Q: The target is a bacterial transporter, or possibly one domain of it: MGDFSAFLIHHSSLNMDPLHGVKLETIVTELVEEFGFERLGKLIPINCFISNPSIKSSLTFLRKTPWARTKVEELYINRIVNIRNSE

The starting minibinder is: DDILEELKRILKEQLERLKNGGGENDSEQQKKIKALIKEVIPVLKEEVKDDEDEVDTLDNLENLVDEDDPDVIAIILQTLIDILEEVIKEQEN

Folding the sequences together gives this model.
């Protein structure tokens, strides 16, 4: 009964193929348009989303900070999958 | 003895306990987690002091824990774990 595939992306490692060719600027811009910086900062509490937020400062931080970039990219993938299913 | 590795293990254990909901309204556990967060943040700030944005992020996490929201605490724990794993990895090489 412990089927882990129901909520997680399959047995294969996290698949980032939906991001192939997608620039980080596009990812951040779309997340900000969808959630706003306020909600984004609650989901991913990094300074560039909370204090004087801007797309430019966010890109600067995310490009140099792999752990933060990964969290942002995972949110974007989750948004694509879940928003289409959540009516 | 690597203190950072020990902090990482403790943080992961607290996050798992929080996710499992092993005690609704467990204010004693939340007080311990908040105290742990406040002890870890200065350690990480020193480790990343050359990165102004990471220092600011850690300051924001400290302010968020004061809001006393369990869902926020879980997000803070995961964020601290992610930063700590990166710091440990850099020290090993």

A: Every structure and effect described here comes from computational prediction, not from measurement.

Q: Is the p.Asp56Thr mutant worse at binding than the parent sequence?

A: No, they are predicted to be comparable. Asp56, in the binder's third helix, rests against the target's Asn47. The mutant's placement is uncertain, so threonine's contacts are unknown. The parent sequence stays.

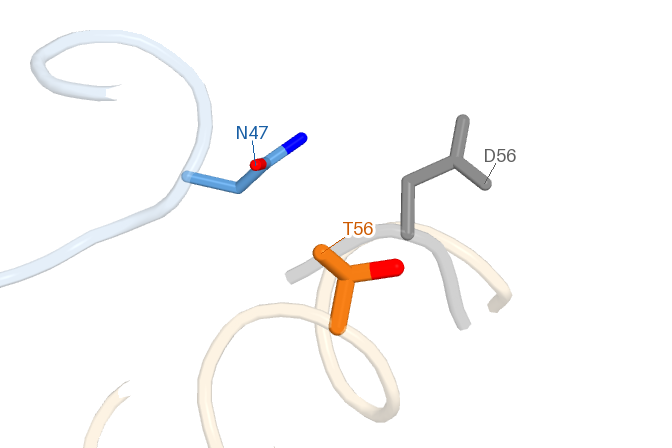
p.Asp56Thr beside target Asn47, with the old side chain gray, the new one orange and target residues blue. The close-ups each come from a single predicted structure, whose polar contacts are dashed; the text counts only contacts that most of the models share.

Q: What does p.Glu54Asp/p.Thr57Leu/p.Asn60Glu do to affinity?

A: It lowers predicted affinity. All three original residues donate or accept hydrogen bonds: Glu54 with the target's Trp67, Thr57 with its Asn47 backbone, and Asn60 with Asn47 too. Disrupting these may matter, but the mutant has no reliable pose and no edit can be singled out.

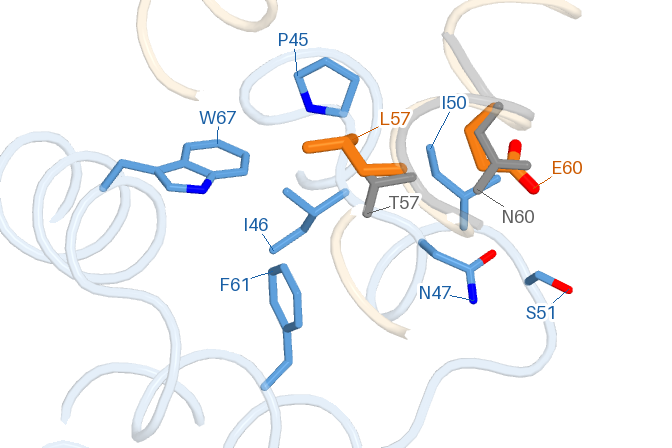
p.Thr57Leu and p.Asn60Glu overlaid on the parent pose, near target Ile46, Asn47 and Ile50.

Q: Does the p.Thr57Asp mutant lose affinity?

A: Yes, a loss is predicted. Besides its hydrogen bond, Thr57 packs against the target's Ile46. Aspartate's position is unresolved, but a charge is probably a poor replacement for a methyl group beside that hydrophobic residue.

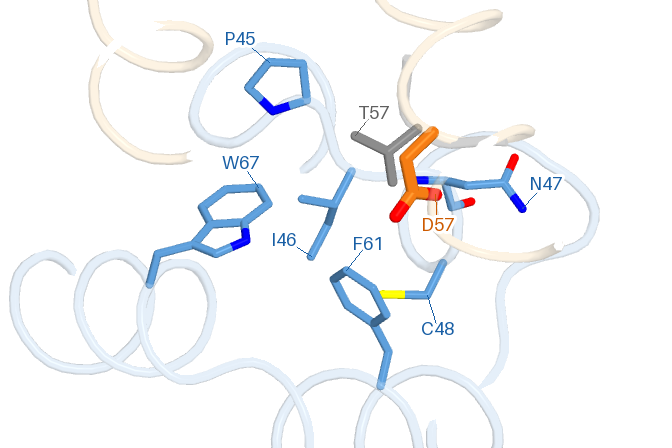
p.Thr57Asp overlaid on the parent pose, near target Ile46, Asn47 and Trp67.

Q: Is p.Asp53Gly/p.Asn60Asp/p.Asp82Gln better, worse or the same for binding?

A: Worse, in the prediction, with no dependable pose. The edits remove Asp53's salt bridge to the target's Lys64 and Asp82's to its Lys71, and put a charge where Asn60 meets its Ile50. Glycine may also loosen the third helix. These effects cannot be separated.

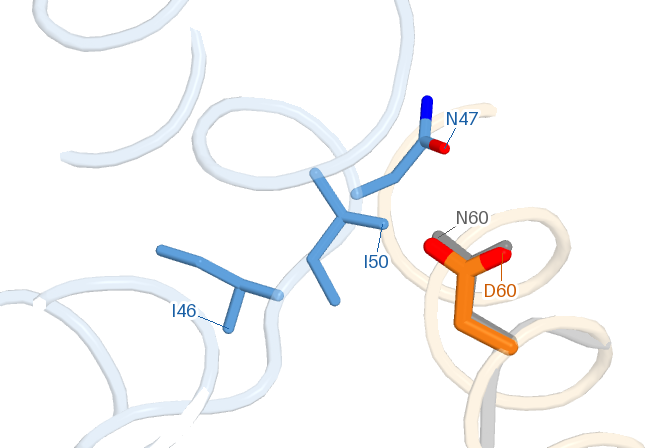
p.Asn60Asp overlaid on the parent pose, near target Ile46, Asn47 and Ile50.

Q: Does p.Asn60Ile bind worse than the parent sequence?

A: No, it is predicted to bind far better, and becomes the parent sequence. Isoleucine gives up the hydrogen bond to the target's Asn47 and packs against both Asn47 and Ile50, suggesting that this patch values hydrophobic fit more. In the binder's fourth helix, Glu86 also gains contact with the target's Pro66 and Trp67.

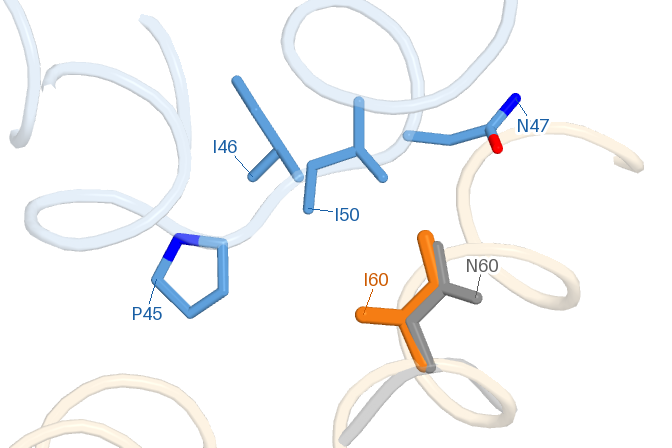
p.Asn60Ile near target Pro45, Asn47 and Ile50, with the old binder overlaid on the new pose.

Q: How does p.Glu54Thr/p.Gln78Ser/p.Glu86Tyr affect affinity?

A: It raises predicted affinity, and all three edits carry forward. Thr54 keeps the hydrogen bond to the target's Trp67 but sheds contacts with Phe61 and Thr65. Ser78 hydrogen-bonds to the target's Lys71, which glutamine only grazes. Tyr86 lays a ring against the target's Pro66 and Trp67, plausibly a better match than glutamate, though the credit cannot be divided.

Elsewhere, the binder's Thr57 shifts from target Ile46 to Trp67, Ile75 reaches target Leu43, and Asp82 nears the like-charged target Glu74. Asp51 loses its salt bridge to target Lys64, and Asp56 leaves target Asn47.

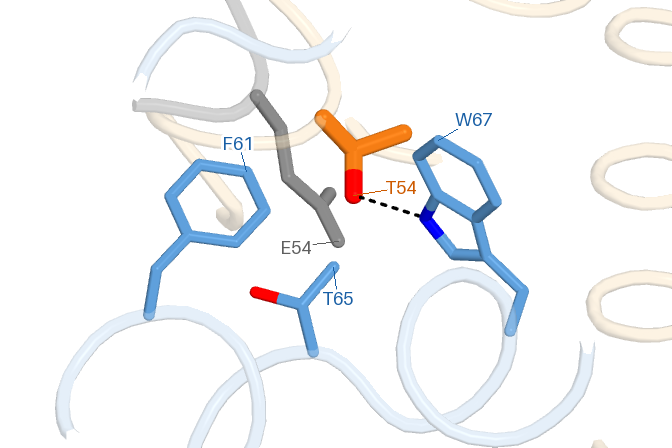
p.Glu54Thr near target Phe61, Thr65 and Trp67.

Q: Does p.Ile60Met/p.Ala74Asp/p.Tyr86Asp cost affinity?

A: Yes, the predicted loss is large, and the pose is uncertain. Flexible methionine replaces the isoleucine fitted against the target's Pro45, Asn47 and Ile50, and a charge replaces the ring on its Pro66 and Trp67. Either could hurt. The binder's Ala74 only brushes target Leu8.

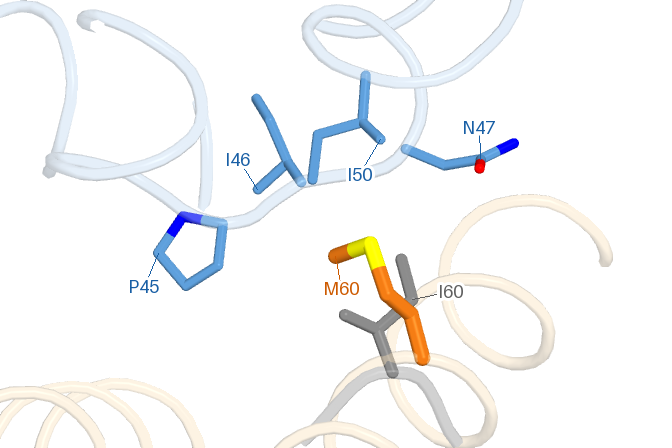
p.Ile60Met near target Pro45, Asn47 and Ile50.

Q: Is p.Thr57Ser/p.Ile83Thr/p.Tyr86Arg better, worse or the same?

A: Far worse, by prediction. All three original residues pack on the target's Trp67, and each replacement is more polar. Thinning the hydrophobic cover of that ring is a plausible cause, though no trustworthy pose confirms it.

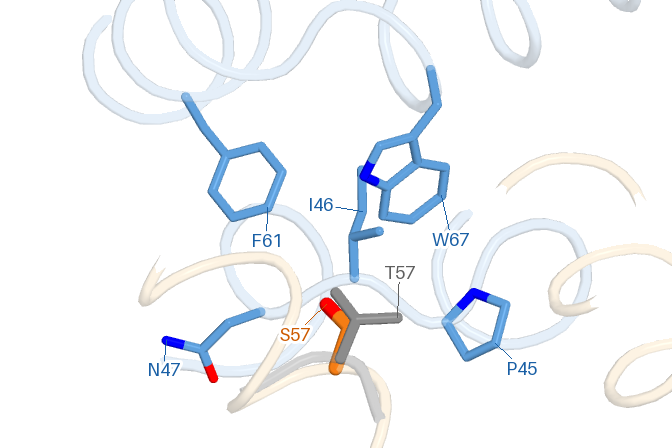
p.Thr57Ser overlaid on the parent pose, near target Ile46, Phe61 and Trp67.

Q: Is the p.Leu15Tyr/p.Leu61Phe/p.Tyr86Trp mutant a worse binder?

A: Yes, it is expected to be much worse. Tyr15, in the first helix, loses leucine's contact with target Leu8. Phe61 still meets target Pro45, while Trp86 keeps target Trp67 but loses Pro66. The binder's Thr57 and Thr79 gain contacts with target Ile46 and Lys71, respectively. The larger rings may distort the fit, but none is isolated.

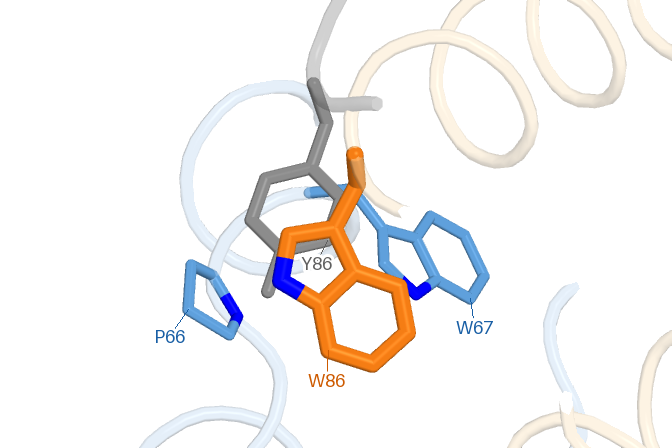
p.Tyr86Trp near target Pro66 and Trp67.

Q: What happens to affinity with p.Asp53Lys/p.Thr79Tyr/p.Tyr86Leu?

A: Predicted affinity falls sharply. Lysine puts a positive charge where Asp53 pairs with the target's Lys64, tyrosine may crowd the spot where Thr79 meets its Trp67, and leucine removes the ring at 86. Without a credible pose, these remain possibilities.

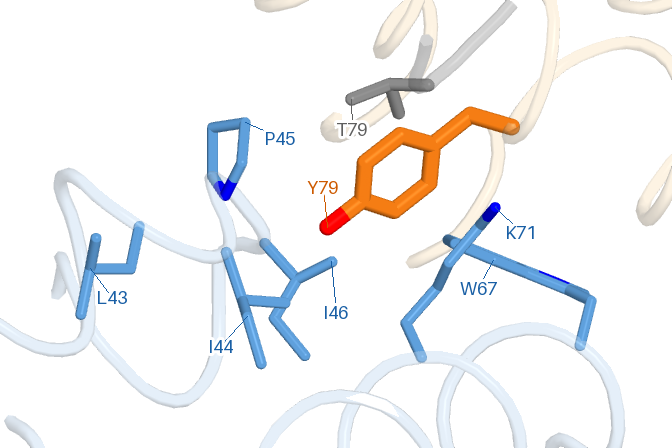
p.Thr79Tyr near target Pro45, Trp67 and Lys71.

Q: Does p.Thr57Ser alone lose affinity?

A: Yes, it is predicted to lose a great deal. Serine still touches the target's Trp67, so the contacts alone do not explain the drop. Threonine's extra methyl group probably fills space there. This edit could be enough to account for the earlier triple mutant containing it.

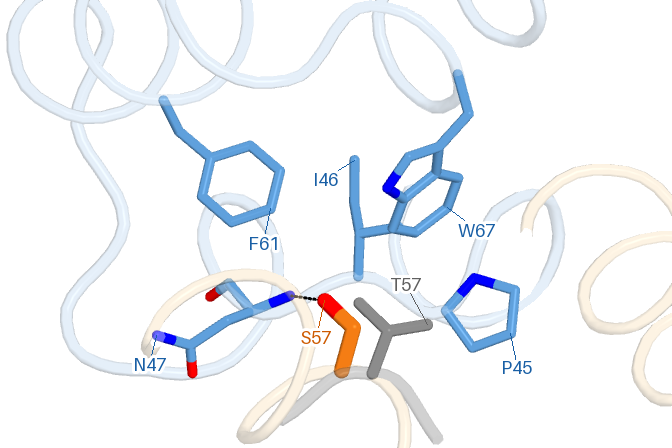
p.Thr57Ser near target Ile46, Phe61 and Trp67.

Q: Does p.Lys19Arg bind better, worse or the same?

A: About the same, as modelled, so Lys19 stays. Arginine loses lysine's contact with target Leu8, and the binder's Asp71 and Ile75 leave target Phe4. These contacts near the start of the target chain appear dispensable.

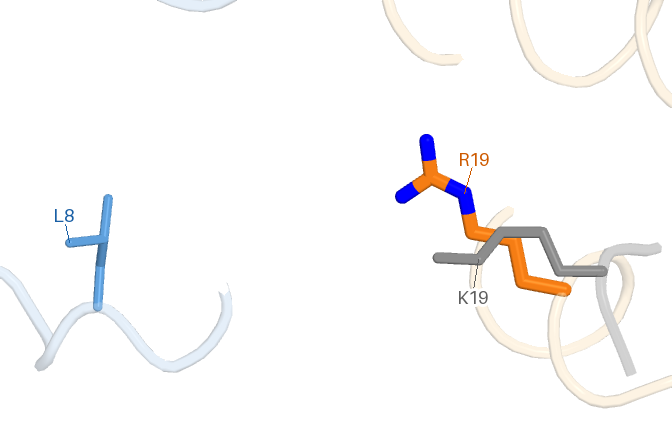
p.Lys19Arg near target Leu8.

Q: Is p.Ile60Leu worse at binding than the parent sequence?

A: Yes, far worse in the prediction. Leucine keeps the target's Pro45 and Ile50 but trades Asn47 for Ile46. It is the same size as isoleucine and branches farther from the backbone, so shape appears to matter here as well as hydrophobicity.

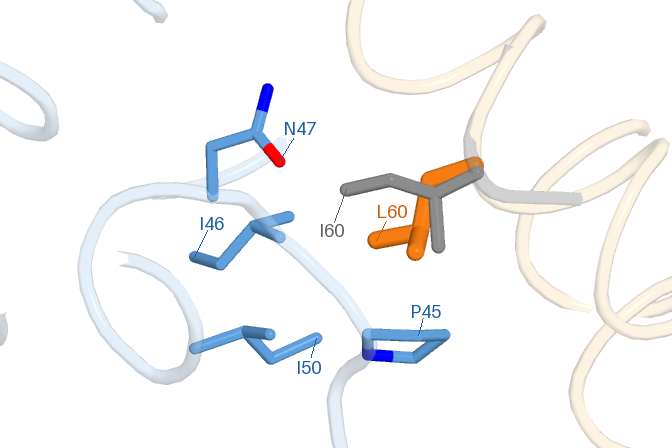
p.Ile60Leu near target Pro45, Ile46, Asn47 and Ile50.

Q: What does p.Tyr86Phe do to affinity?

A: Nothing meaningful; predicted affinity holds steady. Phenylalanine packs on the target's Pro66 and Trp67 as tyrosine does, suggesting that the hydroxyl adds little. The parent sequence keeps Tyr86.

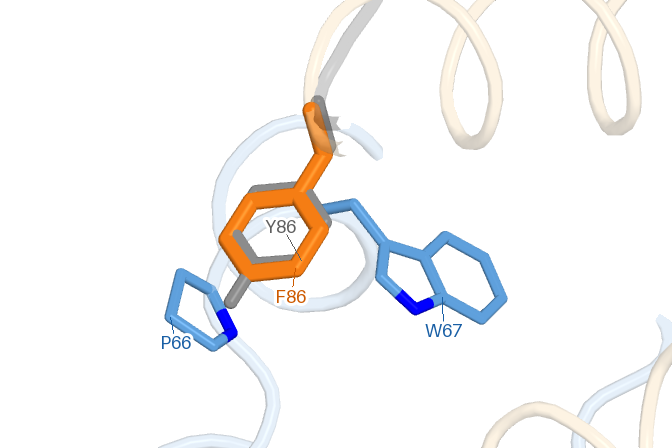
p.Tyr86Phe near target Pro66 and Trp67.

Q: Does the p.Leu61Val mutant lose affinity?

A: No, computed affinity is preserved. Valine still reaches the target's Pro45, so this position seems to tolerate a smaller hydrophobic side chain. Leu61 is retained.

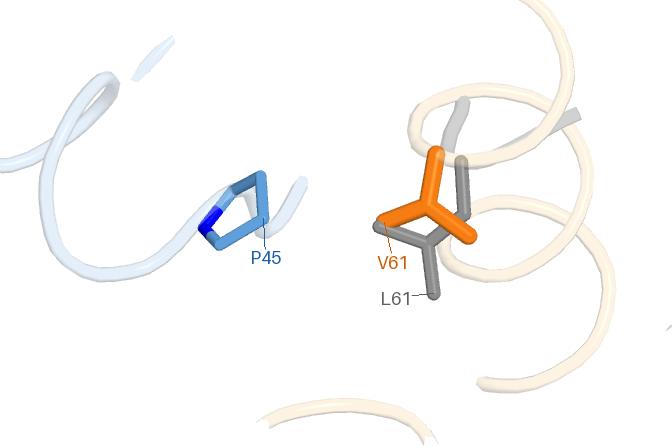
p.Leu61Val near target Pro45.

Q: Is p.Asp82Ala better, worse or the same for binding?

A: Better, by prediction, and it becomes the parent sequence. Asp82 forms a salt bridge with the target's Lys71 but also sits near its negative Glu74. Alanine simply packs on Lys71. Relief from repulsion, perhaps helped by alanine's preference for helices, seems to outweigh the lost bridge. The binder's Asp71 and Ile75 again leave target Phe4.

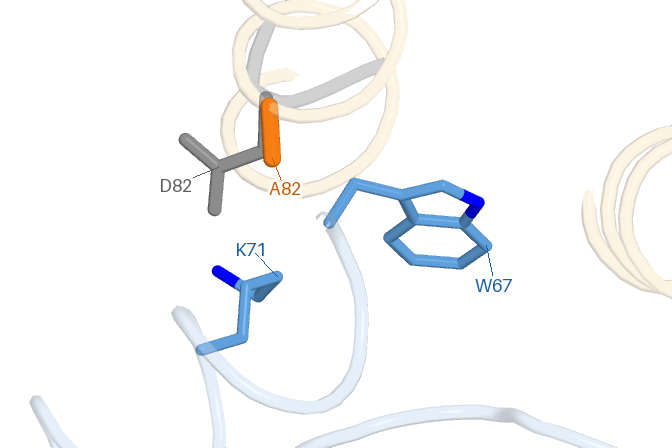
p.Asp82Ala near target Trp67 and Lys71.

Q: Is p.Leu11Ala/p.Arg17Glu/p.Lys89Asp a worse binder than the parent sequence?

A: No, their predicted binding is comparable. These positions, in the binder's first and fourth helices, have no lasting target contact before or after, which probably explains why even two charge reversals matter little. The edits are not kept.

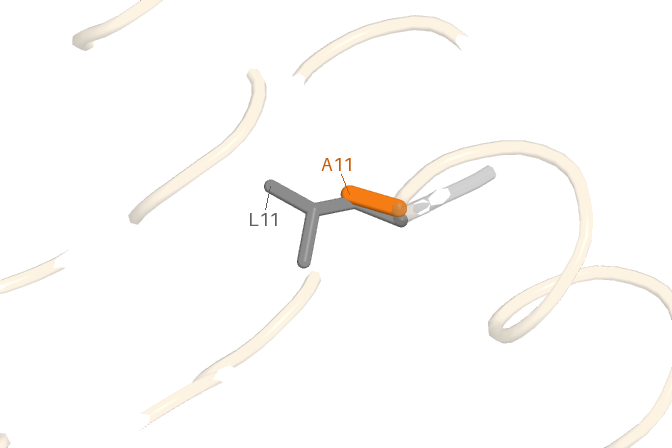
p.Leu11Ala, with no target residue close enough to draw.

Q: What does p.Ile75Met/p.Ala82Pro/p.Ile83Val do to affinity?

A: It greatly lowers predicted affinity and leaves the pose in doubt. In the parent sequence, Ile75 packs on the target's Leu43 and Pro45, Ala82 on its Lys71, and Ile83 on its Trp67. Proline could kink the helix carrying all three, though the other edits may contribute.

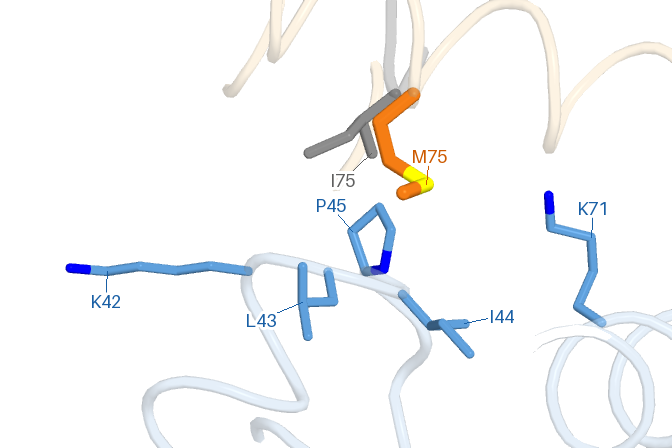
p.Ile75Met near target Leu43, Pro45 and Lys71.

Q: Does the p.Thr57Asn mutant lose affinity?

A: Yes, a loss is predicted. Asparagine keeps the target's Trp67, touches its Ile46 and hydrogen-bonds to the backbone of its Pro45 and Asn47, but the binder's Ile60 loses target Ile50. The new bonds apparently do not repay the altered packing, and Thr57 stays.

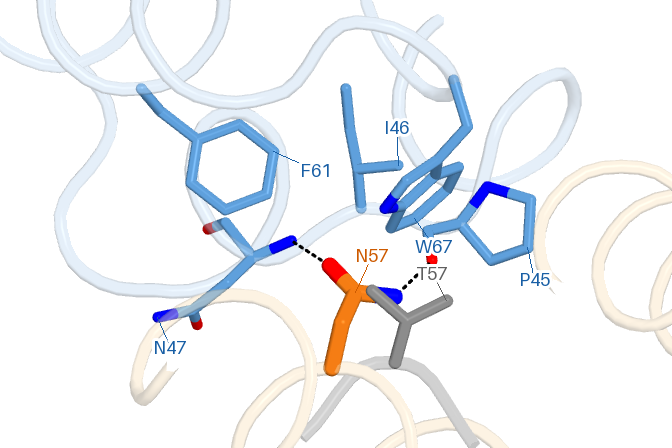
p.Thr57Asn near target Pro45, Ile46, Asn47 and Trp67.

Q: Which design is best overall?

A: The one carrying p.Glu54Thr/p.Asn60Ile/p.Gln78Ser/p.Asp82Ala/p.Glu86Tyr, which has a confidently modelled interface and is predicted to bind far better than the start: DDILEELKRILKEQLERLKNGGGENDSEQQKKIKALIKEVIPVLKEEVKDDEDTVDTLDILENLVDEDDPDVIAIILSTLIAILEYVIKEQEN

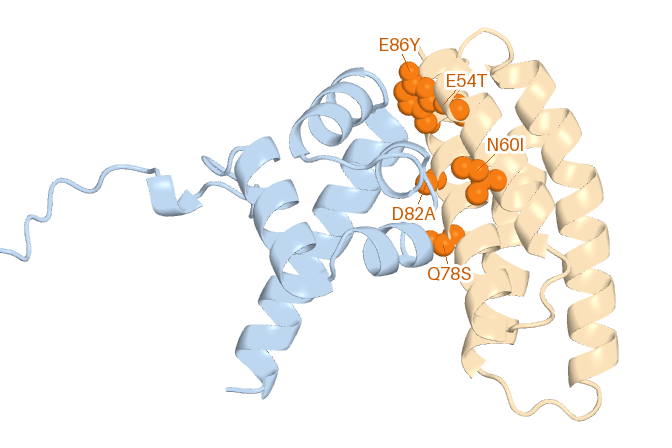
The whole final complex, target pale blue and binder pale orange, with side chains that differ from the start as orange spheres.

Q: What does this target want from a binder?

A: The predictions favor close packing on two target patches by the binder's third and fourth helices. Target Trp67 is surrounded by Thr54, which hydrogen-bonds to it, and by Thr57, Thr79, Ile83 and Tyr86. Threonine at 57 outperforms serine, aspartate and asparagine, while tyrosine and phenylalanine serve equally at 86, against target Pro66.

The other patch runs from target Leu43 to Ile50. It favors isoleucine at binder position 60 over asparagine or leucine, with Leu61, Leu64 and Ile75 covering target Pro45; valine also suits 61.

At the edges, the binder's Asp53 pairs with target Lys64 and Ser78 with target Lys71, though neither is tested alone. Position 82 favors small, neutral alanine over an acid near target Glu74. The predictions argue against trading snug packing for extra polar bonds and, less certainly because the edits come in groups, against charges on the hydrophobic patches, oversized rings, and glycine or proline in the contact helices.